The surface that this minibinder covers is a hydrophobic patch, formed largely by loops and a stretch of helix, with a strand along one side and arginine and lysine side chains at its rim. It belongs to an SRPBCC domain-containing protein from Myxococcota.

Target sequence: MELRTEIEISAPPAAVWEVLTDFARYPEWNPFLVEVQGSPKVGGELRVAVSPPDSREYHLLATLVTYEPQRELRWRGKWGASFLLEGEHFFRLVAVDVDRTRVIHGEDFRGVLVRFLGRKLTLVARGFVFMNQALKRRVESGLRSSQGAASAAASP

Starting binder: SAEEARQEQDRKDLEDVIARVQASDALTRDQKRTVLEQLYAFRAAGYDEEFMDDVMDFFFEYFYV

Every structure and binding outcome described here is computed, not measured. Each candidate is compared with its parent, the best design so far, and residues belong to the binder unless assigned to the target.

What does Glu61Pro + Phe63Ala do in the third helix?

Prediction: The candidate ranks far worse, and the model cannot place it reliably. Alanine removes the ring that lies against target Trp79, Gly80 and Leu84. Glu61 only grazes target Arg56, but proline may distort the helix, so either mutation could be responsible.

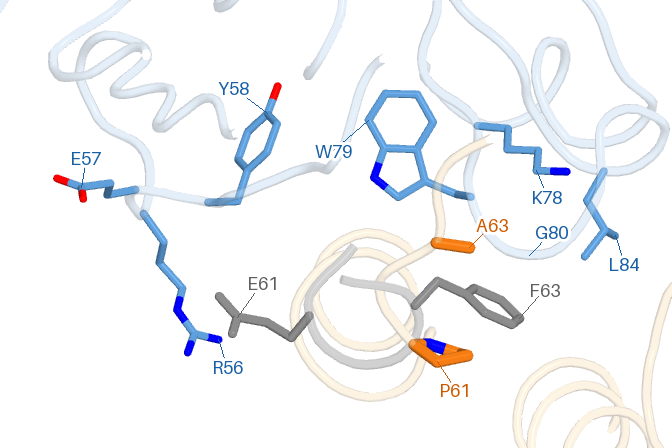
Glu61Pro + Phe63Ala is laid onto the parent's pose, with old side chains gray, new ones orange and target residues, including Arg56, Trp79 and Leu84, blue. Here and below, any dashes link polar atoms that lie close in one sampled model; the text goes by what most predictions agree on, which may be fewer bonds.

How does Tyr64Phe, in the C-terminal tail, fare?

Prediction: Predicted affinity falls. Without its hydroxyl, the ring still meets target His59 and Leu60 but no longer reaches target Leu61, suggesting that the polar tip contributes.

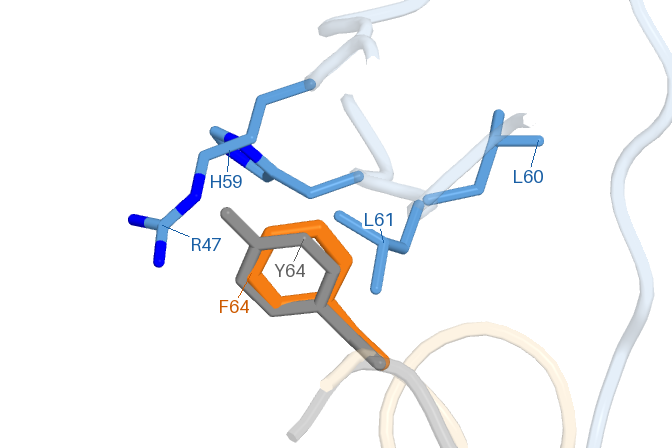
Tyr64Phe appears beside target His59, Leu60 and Leu61.

What follows from Phe60Trp + Phe63Asn?

Prediction: Binding becomes far less likely, by the model, and no dependable pose emerges. In the parent, Phe60 sits among target Tyr58, Trp79, Leu85 and Lys120. Tryptophan may crowd that site, while asparagine at 63 offers a polar amide to a nonpolar surface.

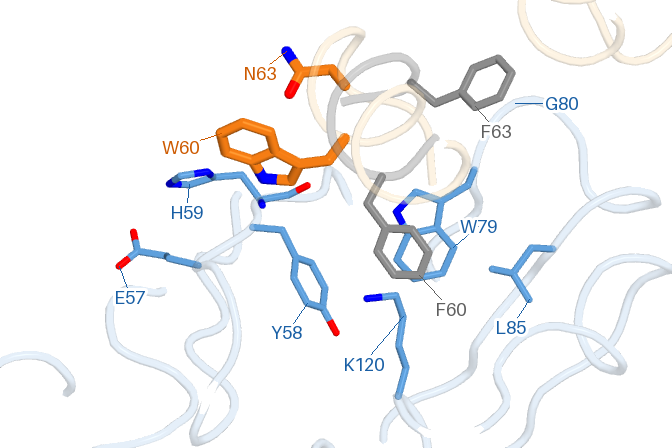
Phe60Trp + Phe63Asn is overlaid on the parent's pose near target Tyr58, Trp79 and Leu85.

Where does Asp13Glu + Phe60Tyr rank?

Prediction: It ranks far worse. In the first helix, Glu13 keeps the salt bridge to target Arg115 but loses target Phe116. Tyr60 retains target Tyr58 and Trp79 while trading target Leu85 and Lys120 for Leu60. This pair alone cannot apportion the damage.

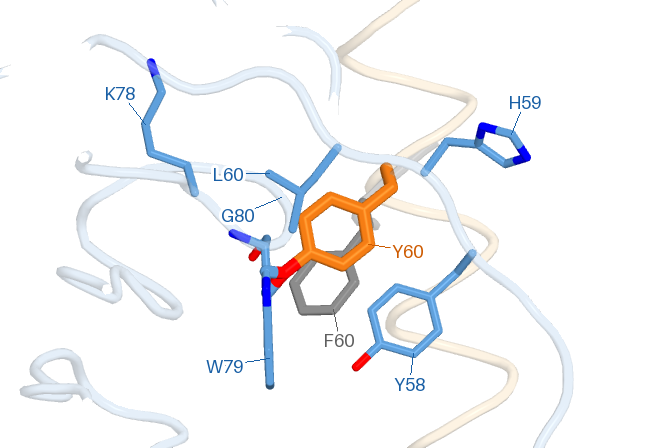
Phe60Tyr is shown near target Tyr58, Leu60 and Trp79, with the parent laid onto the new pose.

What about Asp13Glu alone?

Prediction: The candidate ranks worse. The longer side chain still touches target Arg115, but the salt bridge and the contact with target Phe116 are gone. Aspartate's reach seems to fit better, and the larger drop in the previous pair suggests that Phe60Tyr adds its own cost.

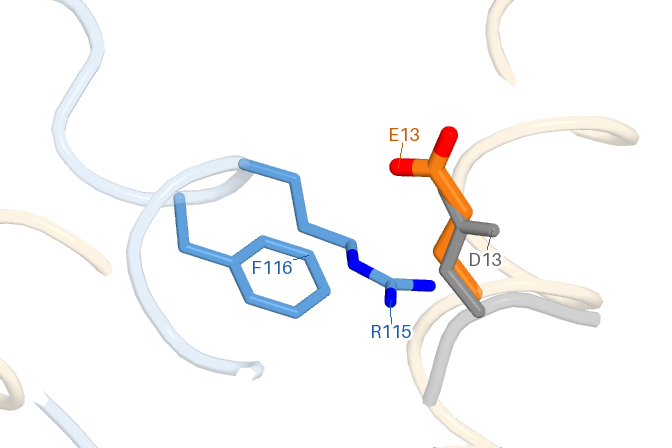
Asp13Glu is drawn with target Arg115 and Phe116.

How does the model respond to Leu27Ile + Phe59Glu?

Prediction: Predicted affinity falls steeply. Leu27, in the loop after the first helix, covers target Gly80, Phe83 and Leu84, whereas isoleucine meets only target Ala81. In the third helix, Glu59 gives up the ring's contact with target Leu113 and brings a charge near target Trp79. Both plausibly weaken hydrophobic packing.

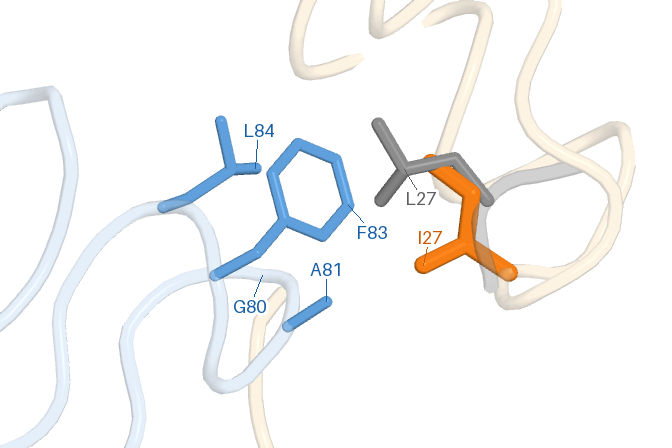
Leu27Ile appears with target Gly80, Ala81, Phe83 and Leu84.

What is the effect of Val17Ala + Met52Gln, in the first and third helices?

Prediction: This pair ranks far worse. Ala17 still touches target Val112, though with less nonpolar surface, and Gln52 only brushes target Phe116, against which methionine rests. Thinner hydrophobic cover at either position could explain the drop.

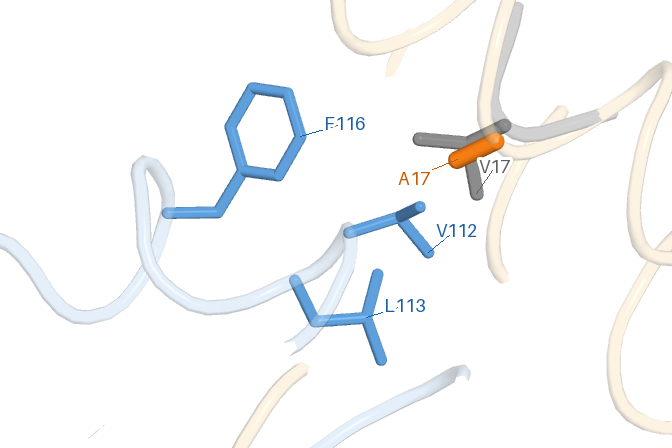
Val17Ala is shown with target Val112, Leu113 and Phe116.

What happens with Asp53Pro + Phe60Tyr?

Prediction: The candidate is far less likely to bind, by the model, and its placement is uncertain. Asp53 makes only glancing contact with target Leu117, Arg119 and Lys120, but proline could disturb the third helix. Tyr60 is already suspect, and the two effects cannot be separated.

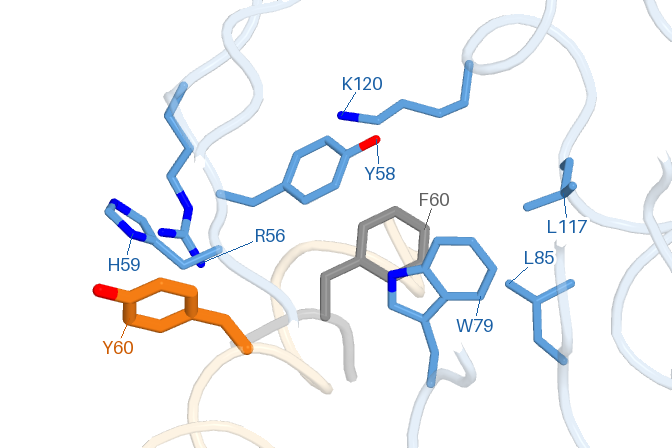
Phe60Tyr is drawn among target Tyr58, Trp79, Leu85 and Lys120.

How does the loop pair Ser24Val + Leu27Phe compare with the parent?

Prediction: It ranks far worse, with no trustworthy bound arrangement. Both original residues lie against target Phe83, and larger replacements may not fit around that ring.

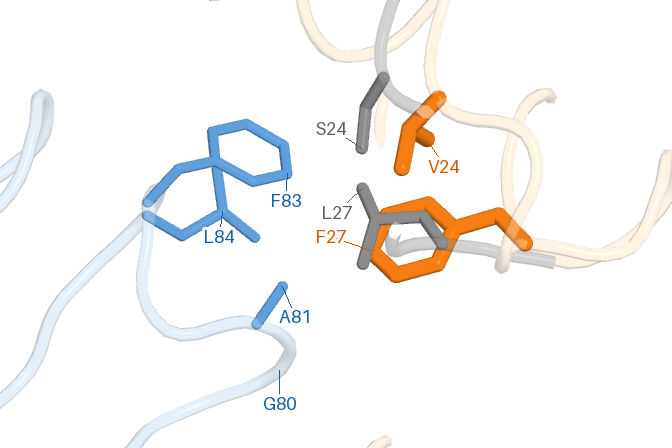
Ser24Val + Leu27Phe appears beside target Ala81, Phe83 and Leu84.

What does Arg6Lys do in the first helix?

Prediction: The ranking is essentially unchanged, and the parent stays. Arg6 scarcely reaches target Arg115, and lysine has no lasting target contact. The salt bridge from Asp10 to target Arg115 gives way to one from Asp16, perhaps an even exchange.

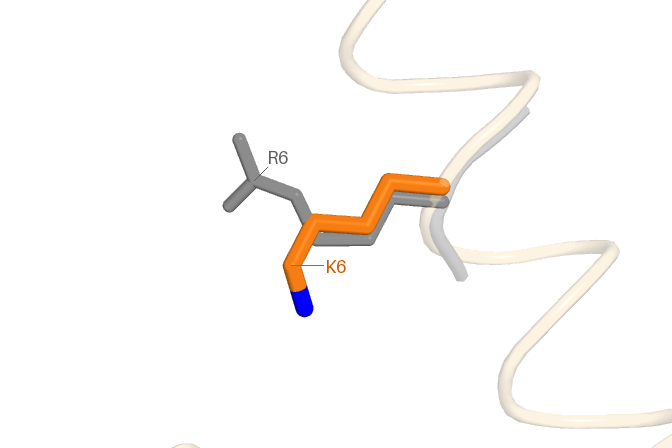
Arg6Lys is shown with no target residue close enough to draw.

Where does Ser24Ile + Leu27Tyr land?

Prediction: Predicted affinity falls sharply, and the model finds no convincing pose. Both neighbours of target Phe83 again grow, which fits crowding without showing which position matters.

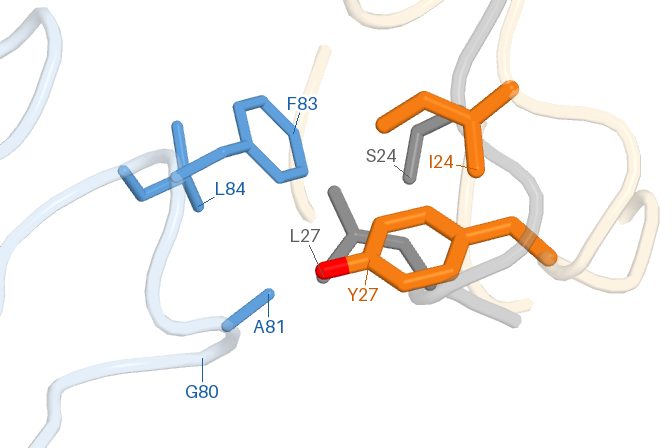
Ser24Ile + Leu27Tyr is laid onto the parent's pose by target Phe83 and Leu84.

And Ser24Met by itself?

Prediction: It ranks far worse and cannot be placed with confidence. Replacing serine is therefore enough to do the damage. Its small size beside target Phe83, or its influence on the loop's shape, probably matters.

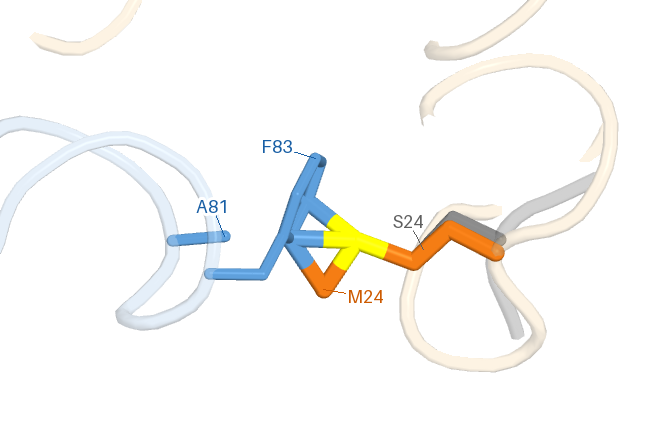
Ser24Met is drawn with target Ala81 and Phe83.

What comes of Met56Gln, midway along the third helix?

Prediction: Binding is less likely, by the model. Methionine touches target Leu113 and Lys120. Glutamine loses the former and hydrogen-bonds to the backbone of target Phe116 and Leu117, while Leu27 slips off target Gly80 and Leu84. The new bonds apparently fail to repay the lost packing and the cost of burying an amide.

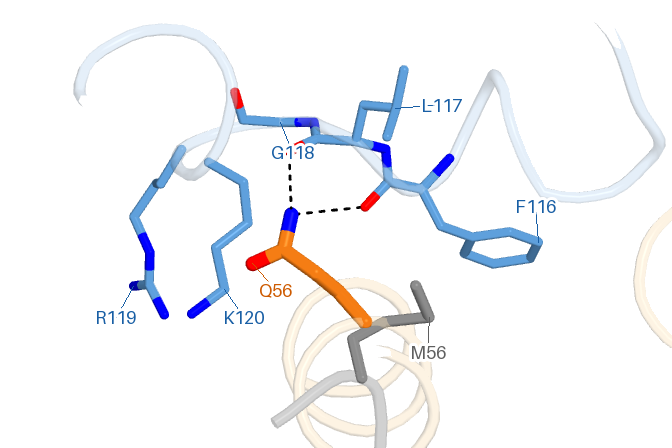
Met56Gln appears near target Phe116, Leu117 and Lys120, with the parent laid onto the new pose.

How does Phe60His fare?

Prediction: It ranks about level with the parent and is not kept. Of phenylalanine's partners, histidine retains only target Tyr58. Elsewhere, Val17 and Phe51 gain target Phe116, and Ala26 gains target Phe83, which may compensate. A compact ring seems tolerable here even when polar.

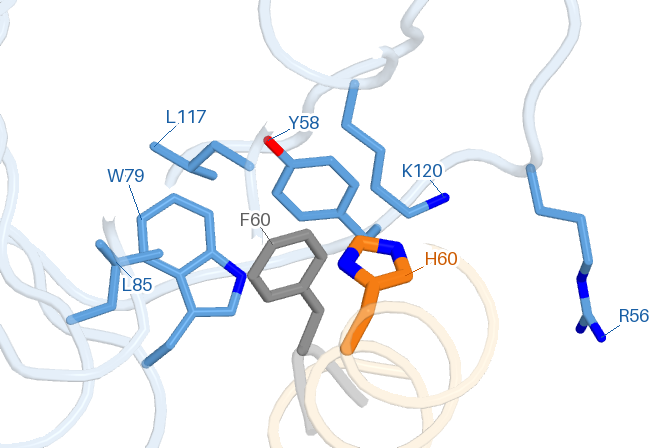
Phe60His is shown among target Tyr58, Trp79, Leu85 and Lys120.

What does Val21Tyr do late in the first helix?

Prediction: Predicted affinity falls a long way, and no reliable pose remains. Valine rests against target Phe83, where there is probably too little room for tyrosine.

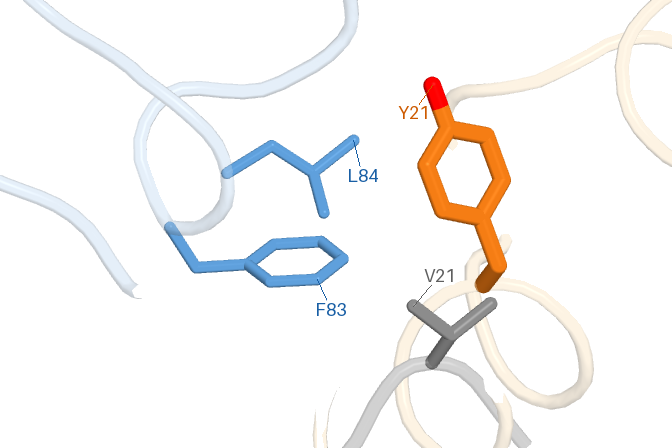
Val21Tyr is drawn beside target Phe83 and Leu84.

What follows from Asp30Glu + Tyr64Asp?

Prediction: The candidate ranks better and becomes the parent. Where tyrosine lies along the target strand, Asp64 hydrogen-bonds to both the backbone and side chain of target His59. Val65 adds a backbone-to-backbone hydrogen bond with the same residue. Position 30, in the second helix, has no stable target contact before or after, so the tail is the likelier cause, though neither mutation is tested alone.

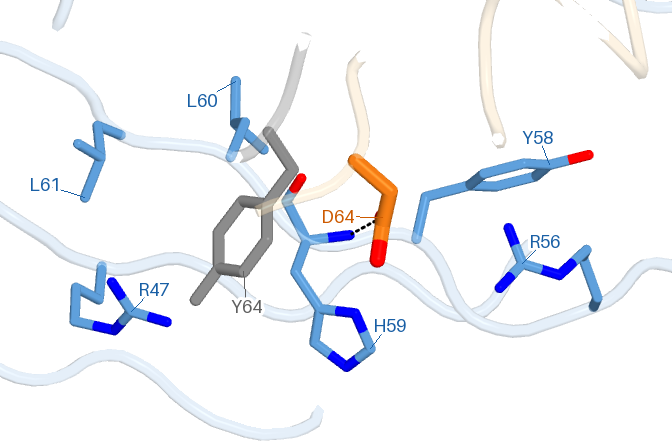
Tyr64Asp appears with target Arg56, His59, Leu60 and Leu61.

How does Phe63Leu perform in this parent?

Prediction: It ranks far worse. Leucine keeps target Trp79 and Gly80, even adding a backbone hydrogen bond to the latter, but loses target Leu84. Val65 also lets go of target His59. The ring may both fill the hydrophobic patch and position the tail.

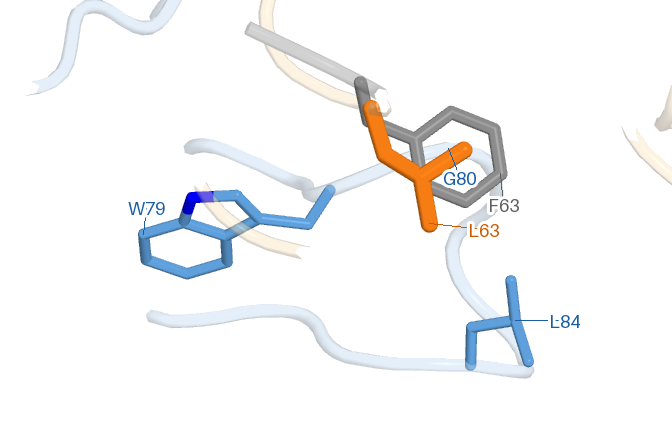
Phe63Leu is shown against target Trp79, Gly80 and Leu84.

What about Glu50Pro, in the loop before the third helix?

Prediction: Predicted affinity rises, and the mutation is carried forward. Neither residue holds a contact with the target, so direct interactions do not explain the gain. Proline may steady the start of the helix. Elsewhere, Val17 and Val55 gain target Phe116 and Asp64 forms a salt bridge with target Arg56, while Asp10 loses its bridge to target Arg115.

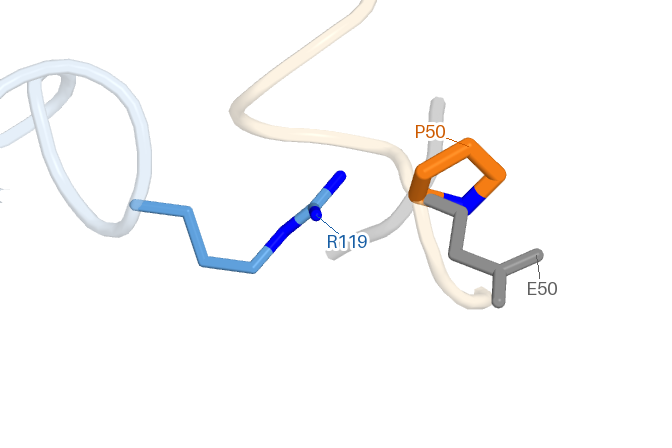
Glu50Pro is drawn with target Arg119.

Where does Ser24Trp + Val55Tyr rank?

Prediction: It ranks far worse. Tryptophan reaches target Ala81, Phe83 and Leu84, but Ala26 and Leu27 lose their hold on that same loop. Tyr55 gives up valine's contact with target Phe116. The tryptophan may be displacing its neighbours, though either mutation could contribute.

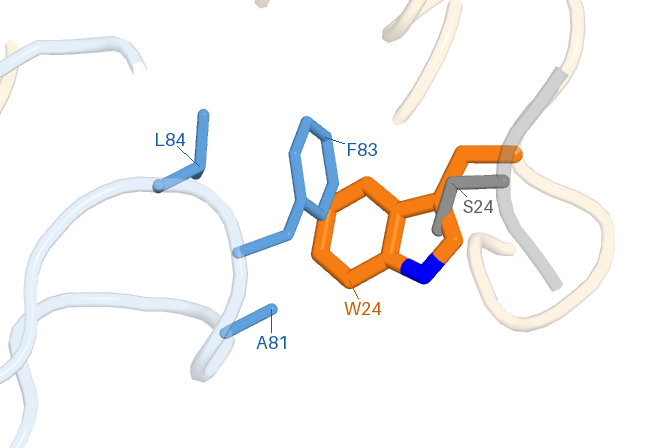
Ser24Trp appears with target Ala81, Phe83 and Leu84.

The best design overall carries Asp30Glu + Glu50Pro + Tyr64Asp. It ranks far better than the starting binder, and its interface is predicted with confidence.

Final binder: SAEEARQEQDRKDLEDVIARVQASDALTREQKRTVLEQLYAFRAAGYDEPFMDDVMDFFFEYFDV

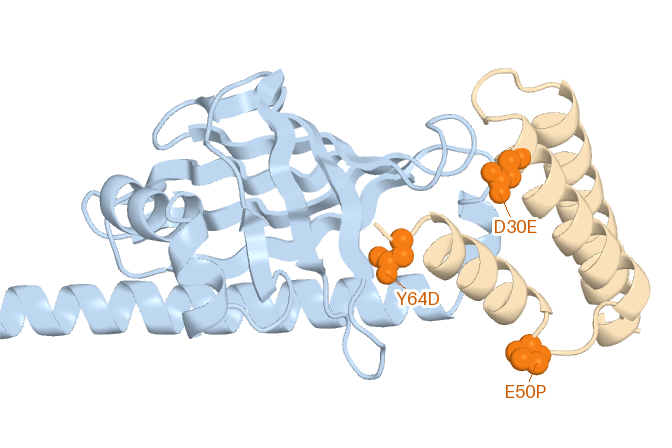
The final complex shows the target in pale blue and the binder in pale orange, with the side chains of Asp30Glu + Glu50Pro + Tyr64Asp as orange spheres.

The predictions favor a binder with a closely fitted hydrophobic centre. Val17, Met52, Val55, Met56 and Phe59 cover the region of target Leu113 and Phe116, while Phe63 supplies an aromatic ring for target Trp79 and Leu84. Position 60 accepts phenylalanine or histidine. Around target Phe83, the preferred set is a compact Val21, a small Ser24 and Leu27.

At the rim, the predictions favor acidic side chains: Asp13 and Asp16 for target Arg115, Asp53 for target Arg119, Asp57 for target Lys120, and Glu61 and Asp64 for target Arg56. They also favor a tail that hydrogen-bonds to target His59, and proline in the loop before the third helix. They argue against added bulk at 21 or 24, a longer acid at 13, glutamine at 56 and loss of the ring at 63. On the less certain evidence of paired mutations, larger rings at 60, polar residues at 52 or 59 and proline within the third helix are also best avoided.